Student: How does a binder cover a site where greasy side chains lie among positive charges and the backbone of a loop? The target is a PilZ domain-containing protein from Priestia, and the binder is a 65-residue helical minibinder.

Target sequence: MPVVKLFYPGDKKLKSIQRRNFFRVLLTVKAVIESEQEQQDVMEIMTKNISAGGIAGSFHHSLLFNEKDSVVVRLSLPNREGALQHLELKGEVVRITDPTSCKVGQLSIKFMDMEKQTKEMMIRYTLKRQIDLRRKGLL

Starting binder: NDEELFMIIYRAGNSLQQAHDDYEEENPEEDEESERVYRLYEATMDFLFDMAEEVLDRMDAAAAQ

The two are predicted to dock like this:
């Protein structure tokens, strides 16, 4: 969009800015992360944001995963009425940082092999949620 | 059609969000310039989401038929 590029000084080098294909929305929910290879390796996180392409969140307990690990992400997305849509999504760990005495651990997962219908639902969900958050003044 | 328009607006919002996130990462201090940039970002997002809401409402109404 020409208007977007004109308003943003950081848009001059789009290749460095356009690495993300999916809009991210603020969402704090519990997500359960399971290793695909070692099913007993399970981690619980609280998300910070979600998109059709992945999640990012934080955790306080010991690290069980490494970058590039294949995982299954289980989470439940609330709609406007609070009803939950349960999802089980394949993913890959993109970034993980161990907790320290001063910082919580950080985890980013990209979704893998998502069905087209699920991706379309996630795109609509994330945009609808952003509209709702804006209307409530939470942005 | 509305689906194409929705995706155009979605991609514009994503691009703007990415650009703003990059700006904040490079400019972590909250000074007068960063506040002006934030206000421009918010105004542009408000415009995009007003359009997105209208399109999404039409698409939701059509799906409920």
């Amino acid at each position: 969009m020409p208007v977007v590029k004109l308003f943003y000084p950081g848009d001059k080098k789009l290749k460095s800015i356009q690495r993300r294909n999916f809009f991210r929305v603020l969402l704090t929910v519990k997500a359960v992360i399971e290793s695909e290879q070692e099913q007993q390796d399970v981690m619980e996180i609280m998300t910070k944001n979600i998109s059709a392409g992945g999640i990012a969140g934080s955790f306080h307990h010991s690290l069980l995963f490494n970058e590039k690990d294949s995982v299954v992400v289980r989470l439940s997305l609330p709609n406007r009425e609070g009803a939950l849509q349960h999802l089980e999504l394949k993913g890959e760990v993109v970034r993980i940082t161990d907790p320290t005495s001063c910082k919580v651990g950080q985890l980013s997962i990209k979704f893998m092999d998502m069905e087209k219908q699920t991706k379309e639902m996630m795109i609509r969900y994330t945009l609808k949620r952003q509209i709702d958050l804006r209307r409530k003044g939470l942005l | 059609n509305d689906e194409e328009l929705f995706m155009i607006i979605y991609r514009a919002g994503n691009s703007l969000q990415q650009a703003h996130d990059d700006y904040e990462e490079e400019n972590p201090e909250e000074d007068e310039e960063s506040e002006r940039v934030y206000r421009l970002y918010e105004a542009t997002m408000d415009f995009l989401f007003d359009m997105a809401e209208e399109v999404l409402d039409r698409m939701d109404a059509a799906a409920a038929q």

Tutor: It has to bury hydrocarbon without stranding polar groups. At the start, the binder's first helix lies against the target loop carrying Arg20, Phe22 and Phe23, and both its helices meet the target helix bearing Leu127, Ile131 and Arg134. All structures and binding outcomes here are computer predictions, with no experimental measurement behind them. Each round is compared with the template, the best design so far, and residues are the binder's unless I call them the target's.

Student: What happens in round one, with Tyr10→Trp and Leu56→Thr?

Tutor: The pair is predicted to be very harmful. Tyr10, on the first helix, nestles among target Phe22, Phe23, Ile123 and Leu127 and hydrogen-bonds to the backbone of target Phe23. Leu56, on the second, touches target Lys128. The variant cannot be placed reliably, so its contacts are unknown.

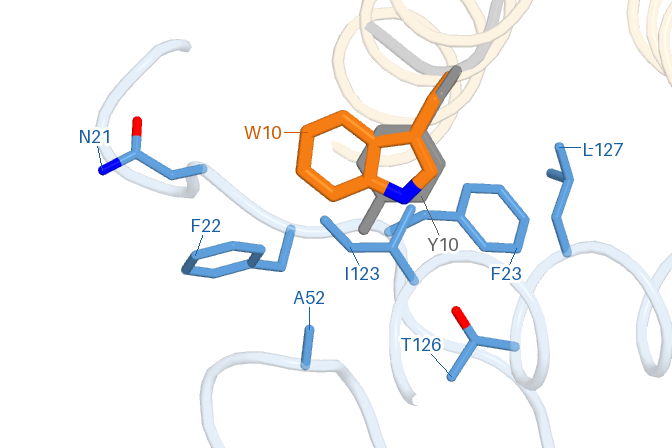
Tyr10→Trp laid onto the template's pose near target Phe22, Phe23, Ile123 and Leu127, with the old side chain gray, the new orange and target residues blue. Here and below, any dashes link polar atoms that lie close in one sampled model; a bond that most other predictions lack is treated as absent in the text.

Student: What about Gln18→Asn with Phe49→Leu?

Tutor: The predicted effect is strongly positive, and both enter the template. On the first helix, Asn18 trades a hydrogen bond to the backbone of target Ile17 for bonds to target Arg24 and the backbone of target Arg20. On the second, Leu49 gives up target Phe23 but keeps target Leu127, Gln130, Ile131 and Arg134. Either smaller side chain may seat the binder better.

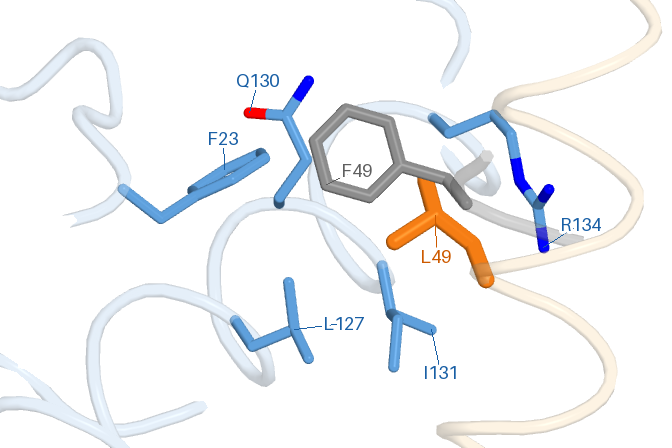
Phe49→Leu beside target Phe23, Leu127, Gln130, Ile131 and Arg134.

Student: And Glu3→Lys with Ala52→Glu?

Tutor: They are predicted to be very harmful. Lys3 loses the salt bridge from Glu3 to target Arg124. Glu52 touches target Leu127 as alanine does, but brings a charge against hydrocarbon. Both are plausible costs.

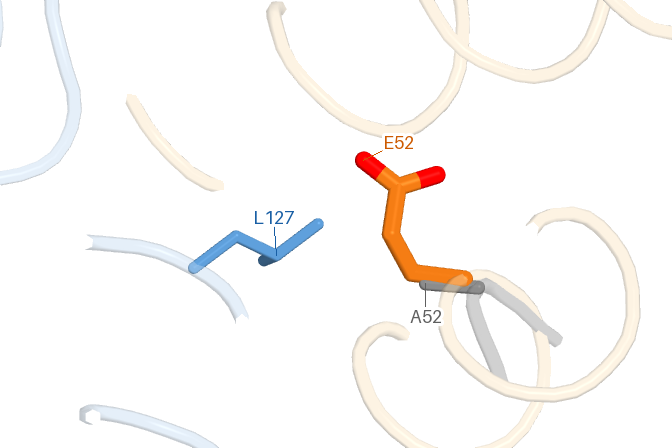
Ala52→Glu by target Leu127, with the old binder laid onto the new pose.

Student: How do Asp22→Lys and Glu53→Gly fare?

Tutor: Their predicted effect is strongly negative. Glu53 lies against target Ile131 and pairs with target Arg135, whereas glycine hardly reaches either and generally weakens helices. Asp22 only grazes target Lys15, and Lys22 finds no lasting partner. Both mutations also make the binder less negative, which probably suits this basic site poorly.

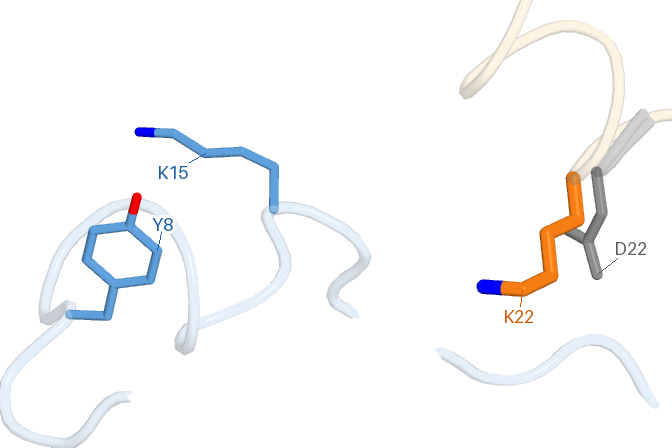
Asp22→Lys near target Tyr8 and Lys15.

Student: What comes of Phe6→Asp and Asn14→His?

Tutor: This round is predicted to be very harmful. Asp6 forms a salt bridge with target Arg124 but surrenders the ring's packing against target Ile123, Arg124 and Leu127. His14 keeps asparagine's loop contacts and adds a hydrogen bond to the backbone of target Phe22. The new polar links apparently cannot offset the lost packing or the bulkier histidine.

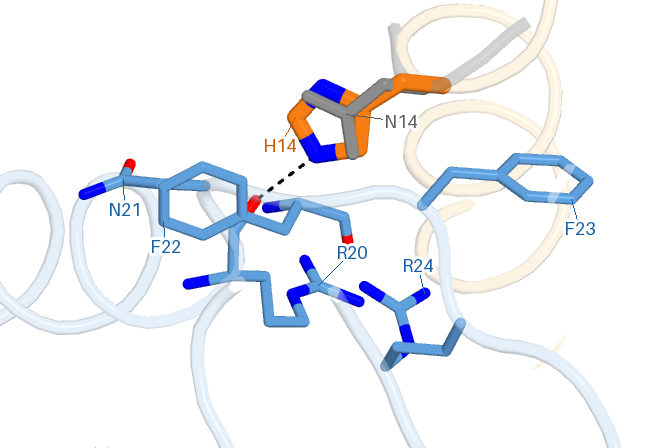
Asn14→His along the target loop from Arg20 to Arg24.

Student: And Gly13→Ala with Asp46→Ser?

Tutor: These are predicted to be helpful, and the template takes both. Ala13 rests its methyl group on target Phe23, which glycine scarcely reaches, and neighbouring Asn14 regains a hydrogen bond to that residue's backbone. Ser46 drops aspartate's contacts with target Arg134, salt bridge included. Better packing and a steadier helix may outweigh that loss, though neither mutation is tested alone.

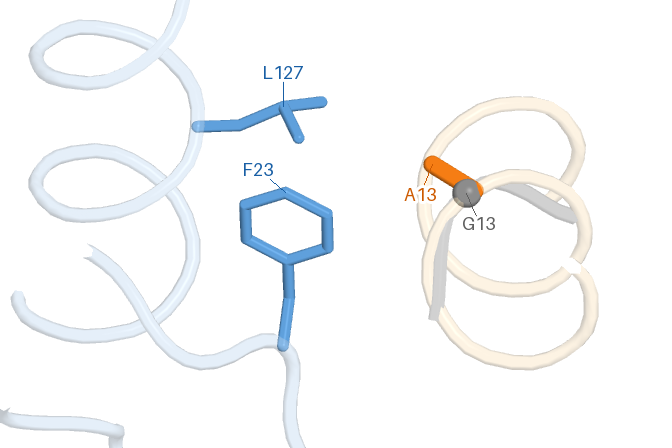
Gly13→Ala near target Phe23 and Leu127, with the old binder laid onto the new pose.

Student: What do Gln17→Trp and Asp60→Trp do?

Tutor: The predicted effect is large and negative. Trp17 touches target Arg20, Phe23 and Arg24 but lacks glutamine's hydrogen bond to the backbone of target Arg24, and nearby polar links disappear too. Trp60 forfeits the salt bridge to target Lys128. Bulk seems a poor substitute for these pairings.

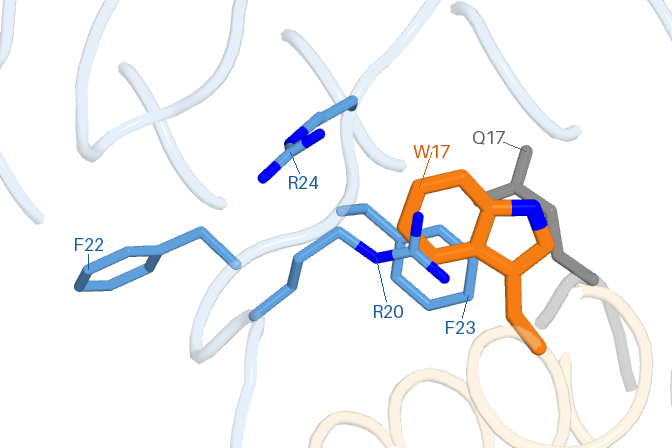
Gln17→Trp beside target Arg20, Phe22, Phe23 and Arg24.

Student: How about Leu40→Tyr and Ala52→Leu?

Tutor: Together they are predicted to be harmful. Leu40 has no steady partner, while Tyr40 reaches target Phe7 and Pro9, and Leu52 firms up alanine's faint contact with target Leu127. However, Met7 leaves target Ile123 and Asn14 stops packing against target Phe23, so enlarging the second helix may disturb the first.

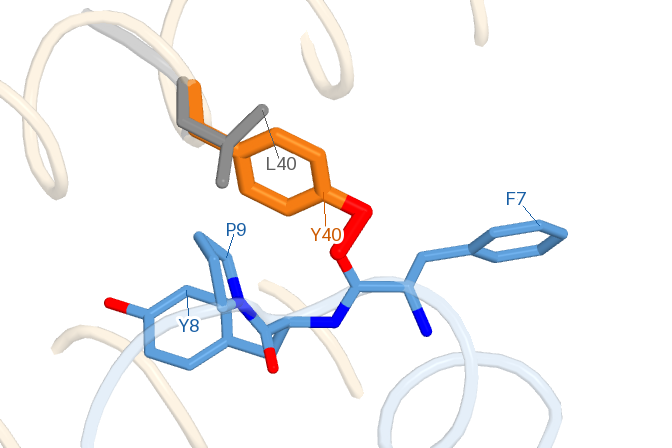
Leu40→Tyr near target Phe7, Tyr8 and Pro9, with the old binder laid onto the new pose.

Student: And Phe6→Val with Leu56→Tyr?

Tutor: The predicted effect is negative. Tyr56 spreads beyond target Lys128 onto target Arg124, Leu127 and Ile131. Val6, though, merely brushes target Leu127, where phenylalanine covers both it and target Arg124. That shortfall may be the cost.

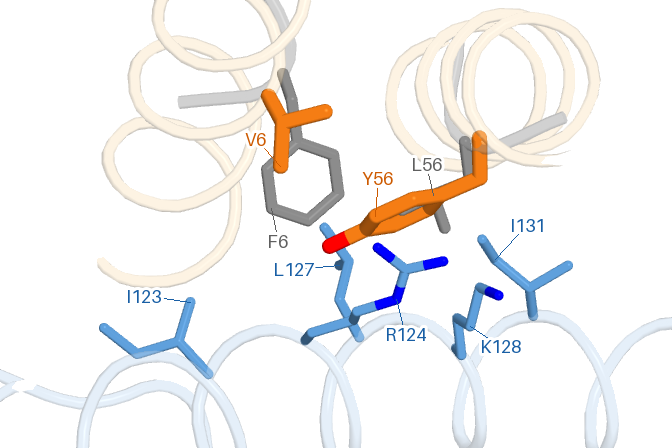
Leu56→Tyr and Phe6→Val with target Ile123, Arg124, Leu127, Lys128 and Ile131.

Student: What happens with Tyr10→Trp and Leu49→Phe?

Tutor: That combination is predicted to be very harmful. Trp10 keeps tyrosine's hydrophobic neighbours but loses the hydrogen bond to the backbone of target Phe23, while Phe49 reaches that residue again. Both rounds containing Trp10 fare badly, suggesting that tyrosine's size or hydroxyl matters.

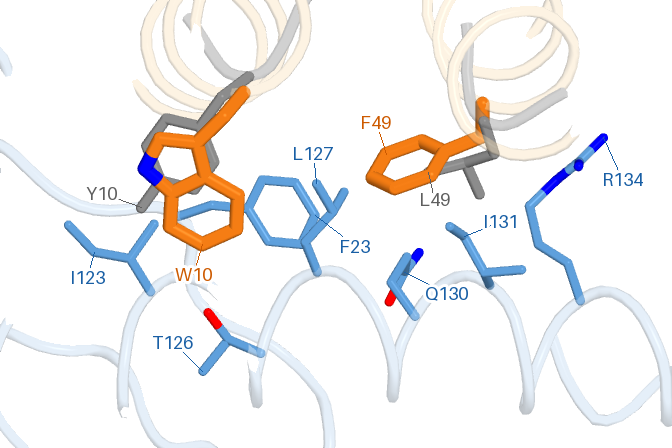
Tyr10→Trp and Leu49→Phe among target Phe23, Ile123, Leu127 and Ile131.

Student: What about Glu26→Asp and Leu49→Met?

Tutor: They are predicted to be harmless, with no real gain, so the template stays. Neither acid at 26 holds the target. Met49 touches the same target residues as leucine, Leu127, Gln130, Ile131 and Arg134, so a similarly sized nonpolar chain seems acceptable.

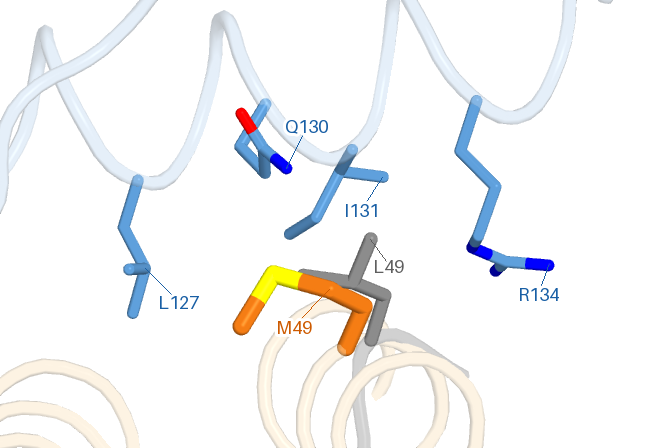
Leu49→Met against target Leu127, Gln130, Ile131 and Arg134.

Student: And Asn14→Ser with Ser46→Val?

Tutor: Here the predicted effect is negative. Ser14 bonds to the target backbone at Phe22 and Phe23 instead of Arg20 and Phe23, and Val46 picks up target Arg134. The binder shifts, losing the packing of Asn18 and the salt bridge of Asp22 with target Arg20. A looser hold on that arginine may be responsible.

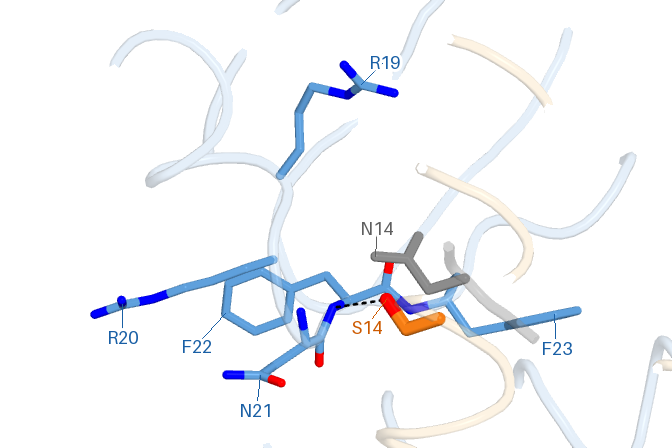
Asn14→Ser along the target loop from Arg19 to Phe23.

Student: How do Asp21→Trp and Glu53→Leu turn out?

Tutor: They are predicted to be very harmful. Trp21 lies against target Arg24 and Asn49, and Leu53 still touches target Ile131, but the acids' salt bridges to target Arg24 and Arg135 vanish. Asp60 also parts from target Lys128. Nonpolar contact apparently cannot replace charge pairing here.

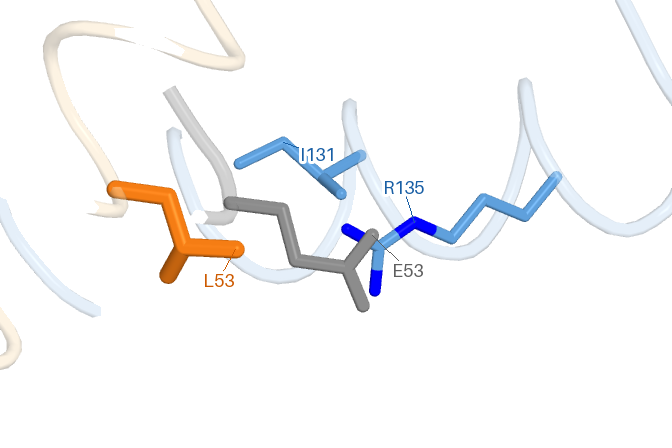
Glu53→Leu beside target Ile131 and Arg135.

Student: What of Leu40→Phe with Leu49→Phe?

Tutor: The pair has a negative predicted effect. Phe40 gains target Tyr8 and Pro9, and Phe49 adds target Phe23, yet Asn18 and Asp22 lose contacts with target Arg20. Every comparison of Leu49 with Phe49 favors the leucine design, though always alongside another mutation.

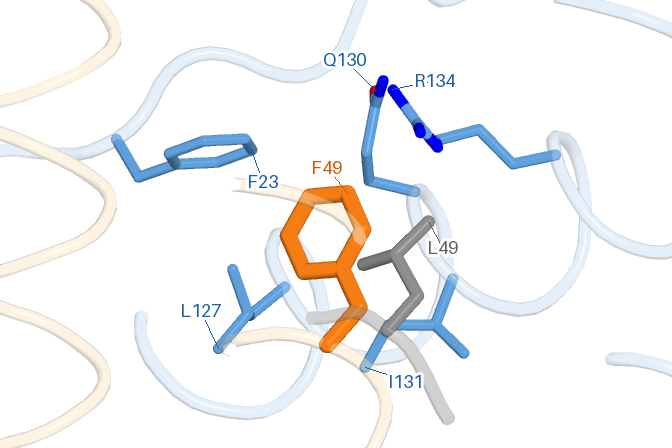
Leu49→Phe with target Phe23, Leu127, Gln130, Ile131 and Arg134.

Student: And Met7→Phe with Ala13→Pro?

Tutor: These are predicted to be very harmful. Phe7 only skims target Ile123, on which methionine rests. Pro13 still touches target Phe23, so its contacts explain little, but proline lacks a backbone amide hydrogen and probably distorts the first helix.

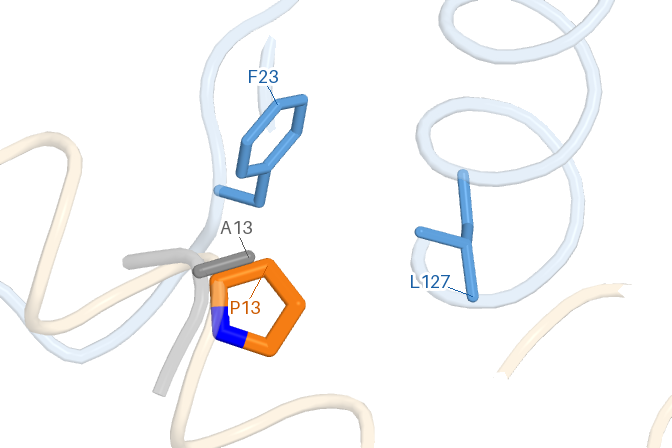
Ala13→Pro near target Phe23 and Leu127.

Student: What do Ala19→Lys and Glu33→Met do?

Tutor: The predicted effect is neutral, and the template is unchanged. Neither position engages the target steadily before or after, which probably explains the tolerance.

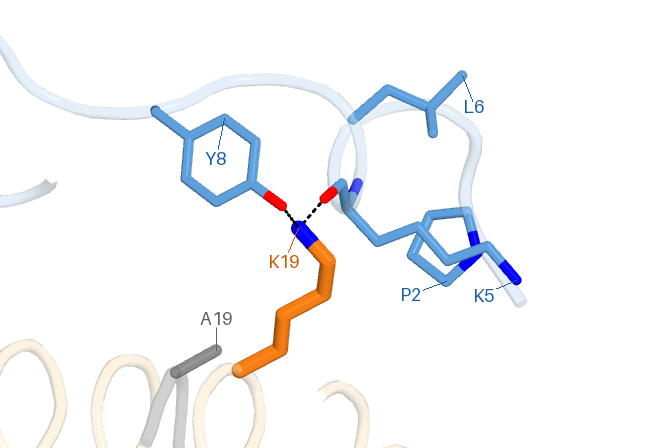
Ala19→Lys with target Pro2, Lys5, Leu6 and Tyr8.

Student: How about Asn14→Val and Glu26→Gln?

Tutor: This pairing is predicted to be harmful. Val14 still sits against the target loop, but its side chain cannot make asparagine's hydrogen bonds to the backbone of target Arg20 and Phe23. Position 26 goes from no steady contact to grazing target Asp11, Lys12 and Lys13, so valine is the likelier cause.

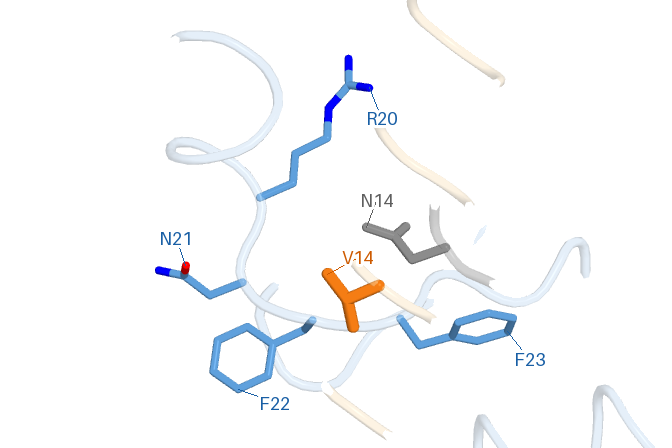
Asn14→Val beside target Arg20, Asn21, Phe22 and Phe23.

Student: And Phe6→Gly with Glu53→Asp?

Tutor: Their predicted effect is negative. Asp53 preserves the contact with target Ile131 and the salt bridge to target Arg135. Gly6 abandons target Arg124 and Leu127, and Leu49 also slips off the latter. The missing ring is the more plausible explanation.

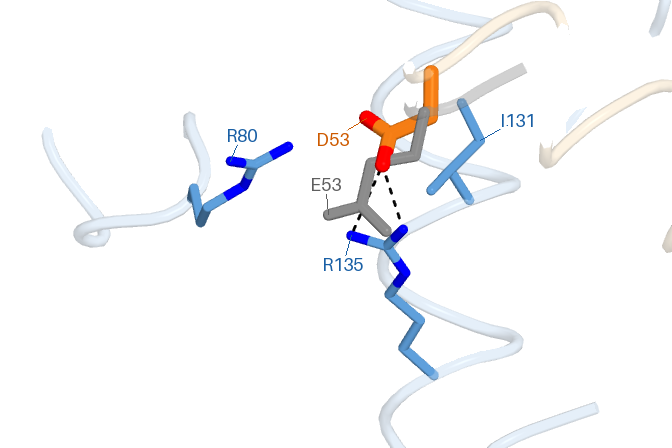
Glu53→Asp near target Arg80, Ile131 and Arg135.

Student: What happens with His20→Arg and Thr44→Ile?

Tutor: They are predicted to be harmless but no better, so neither is kept. Neither position has a lasting target contact in either design. The binder shifts, and target Arg134 exchanges a salt bridge with Glu42 for a hydrogen bond with Ser46, perhaps an even trade.

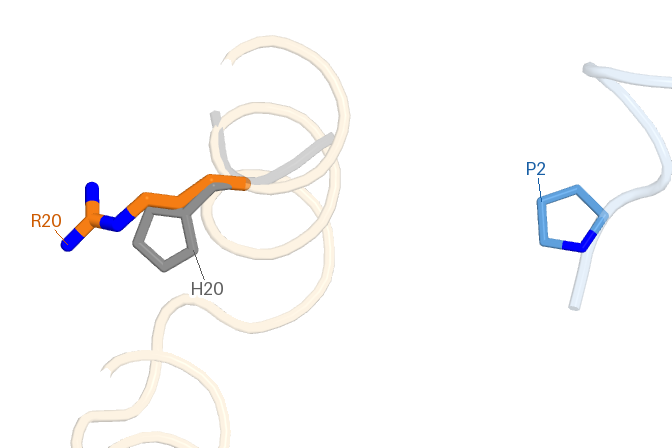
His20→Arg with target Pro2.

Student: Which design is best overall?

Tutor: The template carrying Gly13→Ala, Gln18→Asn, Asp46→Ser and Phe49→Leu. It is predicted to be far better than the start, with a confidently modelled interface.

Final binder: NDEELFMIIYRAANSLQNAHDDYEEENPEEDEESERVYRLYEATMSFLLDMAEEVLDRMDAAAAQ

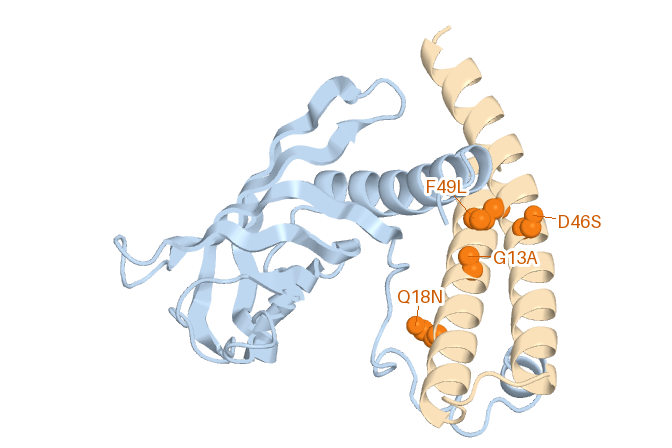
The whole final complex, with the target pale blue, the binder pale orange and side chains that differ from the start as orange spheres.

Student: So what does this target want from a binder?

Tutor: Because the mutations come in pairs, preferences at single positions are inferences. The predictions favor a closely fitted nonpolar centre over target Phe22, Phe23, Ile123 and Leu127. That means phenylalanine at 6, methionine at 7, tyrosine with its hydrogen bond at 10, a small alanine at 13, and leucine or methionine rather than phenylalanine at 49.

Along the target loop, they favor amide side chains that bond to its backbone: Asn14, Gln17 and Asn18. Around the edge they favor acids, with Glu3 facing target Arg124, Asp21 target Arg24, Asp22 target Arg20, Glu53 target Arg135 and Asp60 target Lys128. Not every salt bridge is needed, since those to target Arg134 appear dispensable.

Positions without steady contacts, such as 19, 20, 33 and 44, tolerate the substitutions tried. The predictions disfavor shrinking Phe6, putting proline in the first helix, replacing the edge acids with lysine or hydrophobic residues, and adding bulk that gains contact while loosening the hold on the target loop.